Substitutions in a nanobody modelled against a putative HAD-superfamily hydrolase

A lone cysteine, followed in the chain by a lysine and a valine, marked the site addressed on this target, a putative hydrolase of the HAD superfamily from Actinomycetota. Nearby lay a largely nonpolar strand and several acidic side chains. Every structure and binding effect described here was predicted by computation, and none was measured.

Target sequence: MSAADTAVPFVWFDFGGVLSPPLDELFLRYEQVAGIPVDLFKYAIAEVGNQYGLAPLAPIELALLDERAWVSKLHAVLRAKAPELDLSRSEPDFGKQWFAGHRVNDAVREFAIELAEGGTRVGVLSNNVVEWEPYWRAMIDLDDVLSALIDSCKVGFRKPDPEIFAIAAETAGVEPGQCILIDDLAENCAAAKESGWTAVRFRDAGQAIGEVREALERWPG

Starting nanobody (VHH) sequence: QVQLQESGGGLVQAGGSLKLSCTASGLTRTIYQMGWFRQIARKKREFVASIGTYNGRTNYLDSVKGRFIISRDDAKNTLYLQMNSLKPEDTAVYYCAAMSYIAGVKKLGEYDYWGQGTQVTVSS

The predicted pose of the binder on its target:
Amino acid sequence: MSAADTAVPFVWFDFGGVLSPPLDELFLRYEQVAGIPVDLFKYAIAEVGNQYGLAPLAPIELALLDERAWVSKLHAVLRAKAPELDLSRSEPDFGKQWFAGHRVNDAVREFAIELAEGGTRVGVLSNNVVEWEPYWRAMIDLDDVLSALIDSCKVGFRKPDPEIFAIAAETAGVEPGQCILIDDLAENCAAAKESGWTAVRFRDAGQAIGEVREALERWPG
Amino acid sequence: QVQLQESGGGLVQAGGSLKLSCTASGLTRTIYQMGWFRQIARKKREFVASIGTYNGRTNYLDSVKGRFIISRDDAKNTLYLQMNSLKPEDTAVYYCAAMSYIAGVKKLGEYDYWGQGTQVTVSS
Repeated sequence: MSAADTAVPFVWFDFGGVLSPPLDELFLRYEQVAGIPVDLFKYAIAEVGNQYGLAPLAPIELALLDERAWVSKLHAVLRAKAPELDLSRSEPDFGKQWFAGHRVNDAVREFAIELAEGGTRVGVLSNNVVEWEPYWRAMIDLDDVLSALIDSCKVGFRKPDPEIFAIAAETAGVEPGQCILIDDLAENCAAAKESGWTAVRFRDAGQAIGEVREALERWPG
Repeated sequence: QVQLQESGGGLVQAGGSLKLSCTASGLTRTIYQMGWFRQIARKKREFVASIGTYNGRTNYLDSVKGRFIISRDDAKNTLYLQMNSLKPEDTAVYYCAAMSYIAGVKKLGEYDYWGQGTQVTVSS
């Protein structure tokens, strides 16, 4: 082991599907609020992505669109695909509707606090949206705990692009070998490993927390 | 290593304009946001405006919205604050600031680097 043997581990939490509820649950809640069937909503998100030659959420997660413009494009796609759909309950202030009633994954939040109190450094590495930051930061309420927060919309790269992992390590002042990613997407975990990170695929809180604890117990130093 | 230096302050009559500059050195790609703060005599330093270094998104203190414009020149590593329709209550020391999420004990969201300040005085 190189100079990294002297270094405290840094645990990076994904937001979506890790600190937040599962995405499928959030889509169903949005259907109840806005009246847009989940499959049509997913279709519209993907179609807006396709118009940019990008992944479904990438246009807004890379800040190529602001929230109002993004919702306008979603509505245009929906009107074309499902002309009889009532869009009157889908508001341009999407984040207000999407995050209303969201609850943090308490087990994961408590684990982040436990790690920090025990001297392990923790951060968030998220593909997320400029306008949504006030909502999700208030929801997780970890500002006094996190050592770093890296968001795709602030840095111009998103997971699984290797550049976002490089930026995260540089920002935190750590080597890749110090970094552990907890993320629910296989492609993000694979990309983190290719960048020299340890990655824990999140399937549920108990499983992911257990795997991180085992990794930390075997941590050199 | 990040160093910030303000210039462009001075005395101006109410209704006038000034443009503040902040020259930065030692900036890295880990600086996500830059901003202007001001300190009115006997008050706490207050936020004035900010701009994202990648996404260009701006935020303004409500009382300066429509009068002040924040901007950056990436090639010159310089942050600007165009201040129009100045009022006596805008009199303050103006500070340039930059933020990254530095490892260690600093709280997330606090600005990490600060300039020395430049005085703006608006007379009636």

Residues were numbered sequentially along each chain, without an antibody numbering scheme. In the starting model, the nanobody's CDR1 used Arg29 to form salt bridges with target Glu163 and Glu170. In CDR2, Tyr54 lay against target Leu62 and the stretch from Cys153 to Gly156, while Arg57 paired with target Glu131. In CDR3, Tyr101 and Leu108 met the target surface around Ala148. A script chose the substitutions, applying each set to the best design so far.

The first design combined Y54T in CDR2 with G109T in CDR3, and the modelled interaction became much weaker. Tyr54 had hydrogen-bonded to the backbone of target Leu62 and covered Cys153 through Gly156, whereas Gly109 had only grazed target Arg137. The variant could not be placed reliably on the target. Threonine is probably too short to replace the tyrosine, but the effects of the two substitutions could not be separated.

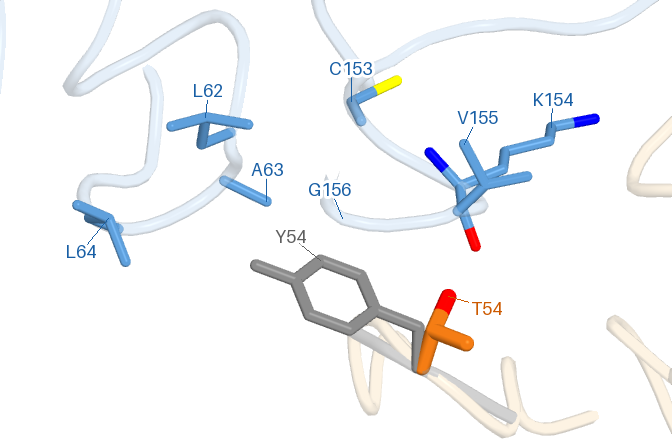
Y54T near target Leu62 and Cys153 to Gly156, with the variant laid onto the earlier pose; the old side chain is gray, the new one orange and target residues blue. Only one of the repeated predictions is pictured each time, with dashes for its possible hydrogen bonds; a bond that most other predictions lack is treated as absent in the text.

Y101R, in CDR3, greatly weakened the modelled interaction. The tyrosine had rested on target Ala148, Leu149 and Thr171, and with arginine no dependable binding arrangement emerged. A charged group was plausibly a poor match for this mostly nonpolar patch.

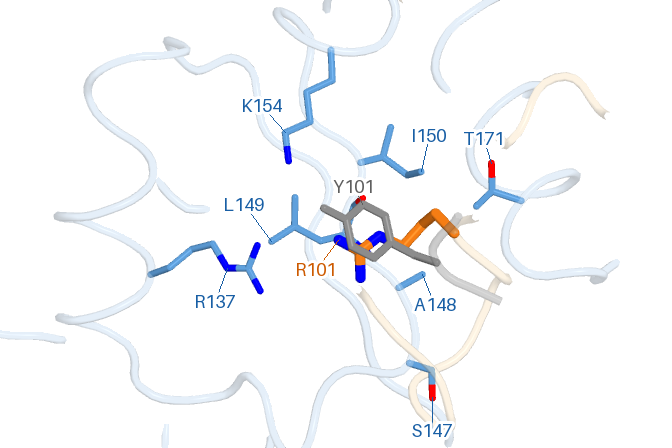
Y101R near target Ala148, Leu149 and Thr171, with the variant laid onto the earlier pose.

With Y54F and N55D together in CDR2, the modelled interaction was far weaker. Tyr54 and Asn55 had made hydrogen bonds to the target backbone at Leu62 and Cys153, respectively. Phenylalanine keeps the ring but lacks the hydroxyl, and aspartate exchanges a hydrogen-bond donor for a negative charge. Either loss might have mattered, but the variant's position was too uncertain to show new contacts.

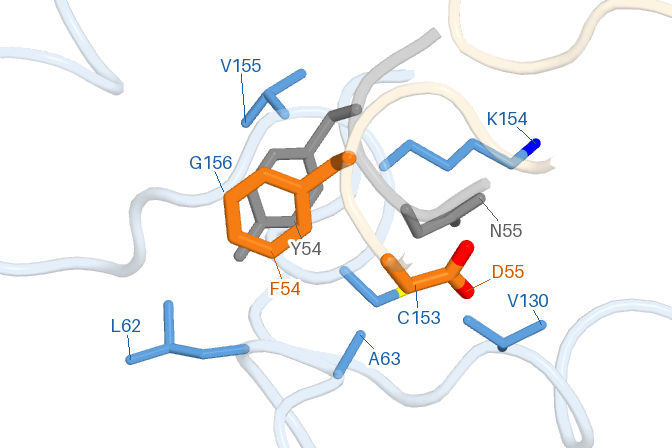
Y54F and N55D beside target Leu62, Val130 and Cys153 to Gly156.

The next design carried Y101L, which strengthened the modelled interaction. The nanobody shifted, and Leu101 touched target Val155 and Thr171 where the tyrosine had touched Ala148, Leu149 and Thr171. Further along CDR3, Val105 settled onto target Leu146 and Ala148, and the backbone of Lys106 gained a hydrogen bond to target Arg137, although Arg29 left target Ile167. A smaller, still nonpolar side chain may have let the loop seat more favorably. This became the best design so far.

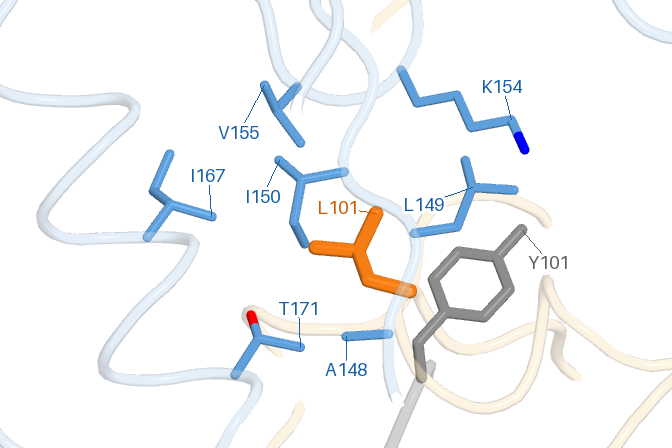
Y101L among target Ala148, Leu149, Ile150, Val155 and Thr171.

Introducing R29V into CDR1 left the modelled interaction much weaker. Arg29 had formed a salt bridge with target Glu170, while the short, uncharged valine made no lasting contact. The newly acquired contacts of Val105 and Lys106 also disappeared, suggesting that the charge pair helped to hold the whole nanobody in position.

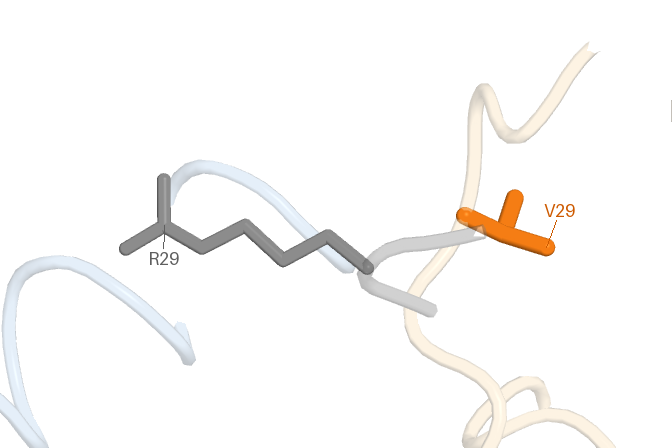
R29V with the old binder laid onto the new pose, and no target residue close enough to be drawn.

N55P in CDR2 weakened the modelled interaction sharply. In the best design so far, Asn55 only brushed target Ala63, Val130 and Cys153, and proline sat more firmly on Ala63. Arg29 gained contact with target Glu170 and Leu101 formed a backbone hydrogen bond with target Leu149, but Lys106 lost its bond to target Arg137 and Leu108 left target Pro134. Proline restricts the backbone and has no amide hydrogen, so a change in loop shape may have spread across the interface.

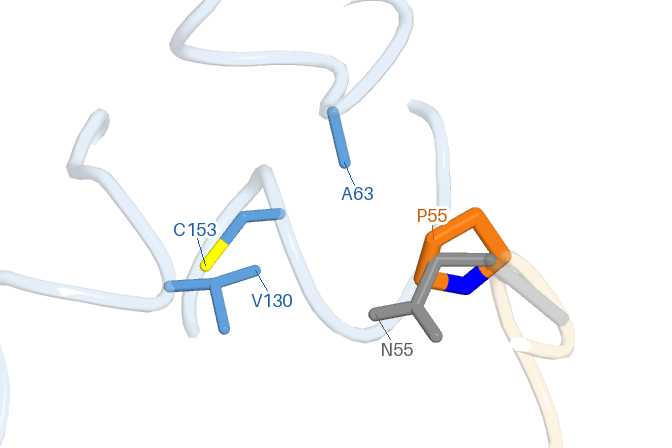
N55P beside target Ala63, Val130 and Cys153.

Pairing T30Q in CDR1 with I102H in CDR3 gave a stronger modelled interaction. Thr30 had by then no persistent target contact, and glutamine just reached target Glu170 and Thr171. His102 touched Thr171 more lightly than isoleucine had, while Leu108 gained contact with target Arg137. Polar side chains may suit this edge of the site, but such small contact changes did not clearly explain the gain, and neither substitution was tested alone. Both were carried forward with Y101L in the new best design so far.

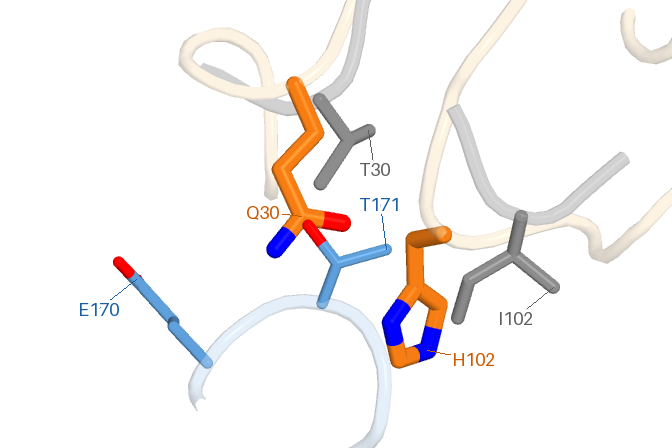
I102H and T30Q near target Glu170 and Thr171, with the old binder laid onto the new pose.

Two CDR3 substitutions, L101I and V105P, made the modelled interaction far weaker. In the best design so far, Leu101 lay on target Ile150, and Val105 on target Asp143, Leu146 and Ala148. No reliable complex was obtained for the variant. Isoleucine branches closer to the backbone than leucine, and proline constrains the backbone itself, so either could have disturbed the loop despite being nonpolar.

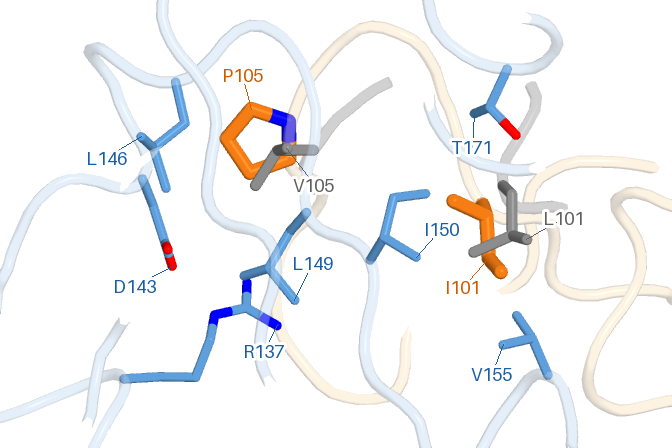
V105P and L101I with target Asp143, Leu146, Ile150 and Val155.

When Y54L was made alone, the modelled interaction grew much weaker. Of the tyrosine's target partners, leucine kept only Val155, and the hydrogen bond to the Leu62 backbone was gone. Arg29, Gln30 and Leu101 picked up contacts, but Val105, Lys106 and Leu108 lost some. Nonpolar bulk was apparently insufficient here, consistent with the threonine and phenylalanine designs, which also lacked tyrosine's combination of ring and hydroxyl.

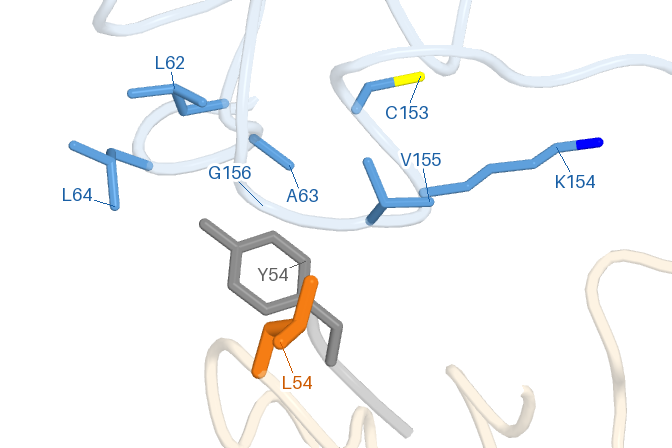
Y54L beside target Leu62 and Cys153 to Gly156.

R29K in CDR1, together with G104P in CDR3, produced a weaker modelled interaction. Lysine retained the positive charge but only skimmed target Glu170, without the salt bridge, and proline lost the faint contact of Gly104 with target Ser147. Gln30 and His102 closed on target Thr171 and the Val105 backbone bonded to target Arg137, yet Tyr54 came away from target Leu62 and Cys153. Arginine's longer reach may have mattered, although the proline could equally have been responsible.

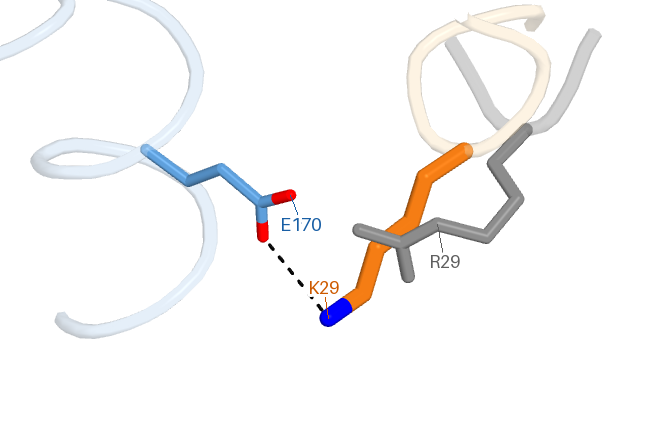
R29K beside target Glu170.

The modelled interaction weakened greatly with T28I in CDR1 and V105L in CDR3. Position 28 made no sustained contact as either residue, while Leu105 lost the hold that valine had on target Asp143, Leu146 and Ala148. Leu101 and Ala103 formed backbone hydrogen bonds with target Leu149 and Ser147, but Lys106 lost target Arg137, and Leu108 lost target Glu133 and Pro134. The larger leucine may have fitted poorly, though an indirect effect of T28I was not excluded.

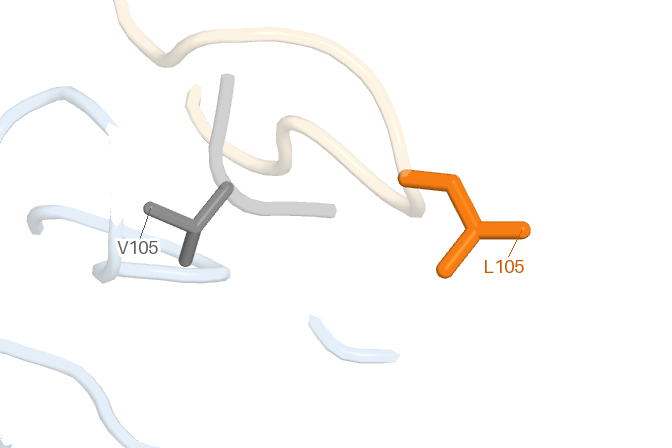
V105L with the old binder laid onto the new pose, and no target residue near enough to be shown.

A design with Y32M in CDR1 and L108T in CDR3 showed a much weaker modelled interaction. Tyr32 had leaned on target Lys154, and Leu108 on target Glu133, Pro134 and Arg137. The variant's placement was uncertain. Methionine removed an aromatic face and threonine offered less nonpolar surface than leucine, and either could have contributed.

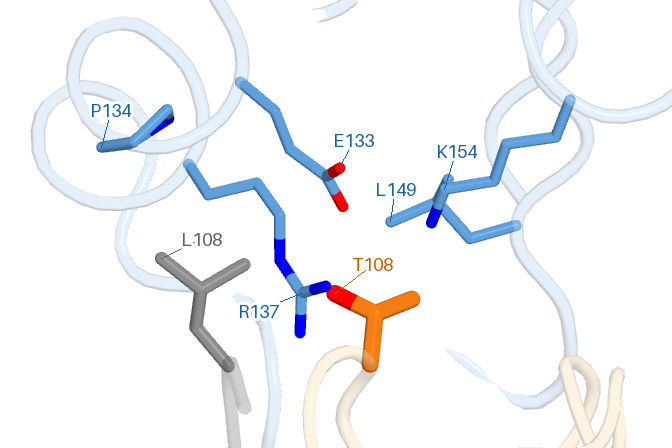
L108T near target Glu133, Pro134 and Arg137, with the variant laid onto the earlier pose.

Y32K on its own made the modelled interaction far weaker. It replaced the ring lying against target Lys154 with a flexible, positively charged chain, and no trustworthy arrangement was found. Loss of the ring was a plausible cause, perhaps compounded by repulsion between the lysines.

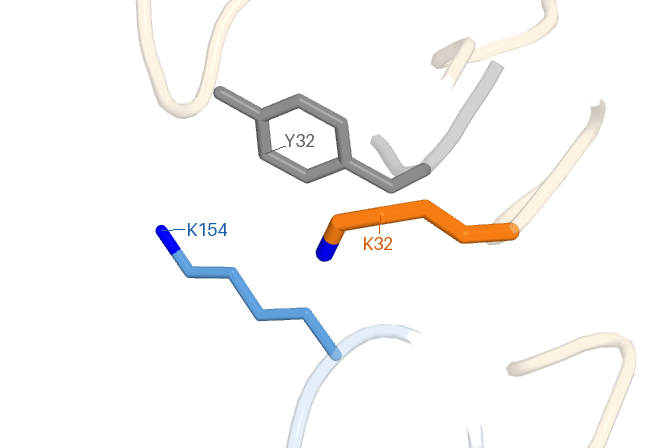
Y32K beside target Lys154.

Y32H left the modelled interaction much weaker. Histidine still contacted target Lys154, but Val105 lost target Asp143 and Lys106 lost its hydrogen bond to target Arg137. The local contacts did not explain so large a decline. Taken with the methionine and lysine designs, it suggested that tyrosine's larger ring or its hydroxyl helped to position the nanobody.

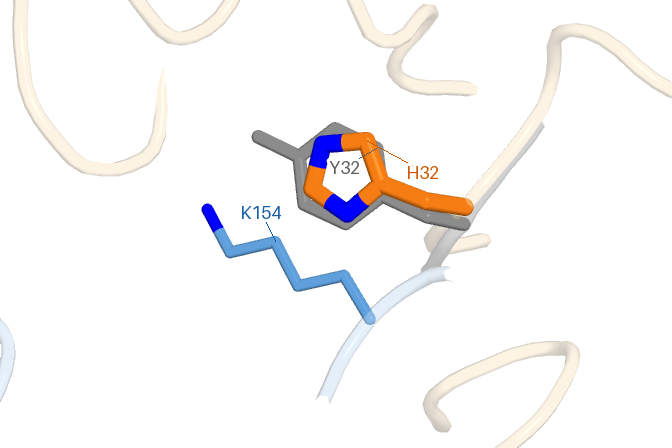
Y32H beside target Lys154.

The best design overall carried T30Q, Y101L and I102H. Its modelled interaction was much stronger than that of the starting nanobody, and its interface was predicted with moderate confidence.

Final nanobody sequence: QVQLQESGGGLVQAGGSLKLSCTASGLTRQIYQMGWFRQIARKKREFVASIGTYNGRTNYLDSVKGRFIISRDDAKNTLYLQMNSLKPEDTAVYYCAAMSLHAGVKKLGEYDYWGQGTQVTVSS

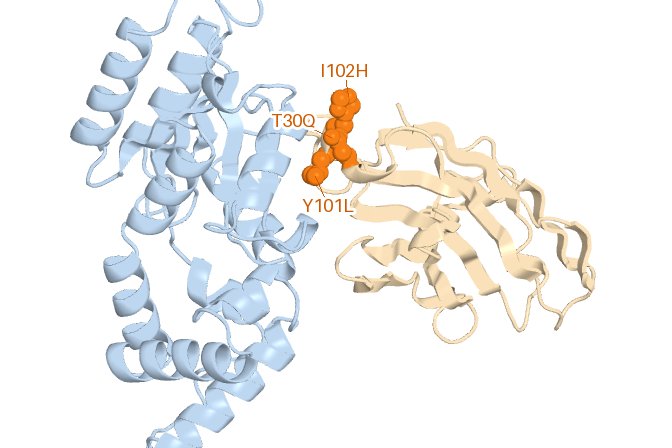
The whole final complex, with the target in pale blue, the nanobody in pale orange and the side chains that differ from the start as orange spheres.

The predictions favored a binder with Tyr54 spanning target Leu62 and Cys153 to Gly156, Tyr32 against target Lys154, and Arg29 paired with target Glu170. Arg57 also paired with target Glu131 and bonded to the Leu65 backbone, but was never varied. In CDR3 they favored moderately sized nonpolar side chains: Leu101 on target Ile150 and, on the less direct evidence of paired substitutions, Val105 on target Leu146 and Ala148 and Leu108 on target Pro134 and Arg137. The Lys106 backbone bond to Arg137 was lost in several designs predicted to bind more weakly. Gln30 and His102 were favored as a pair at the rim. The changes to avoid, by these predictions, were replacing Tyr32 or Tyr54, removing the charge at position 29, placing arginine at 101 and introducing proline at 55, with prolines at 104 and 105 also suspect.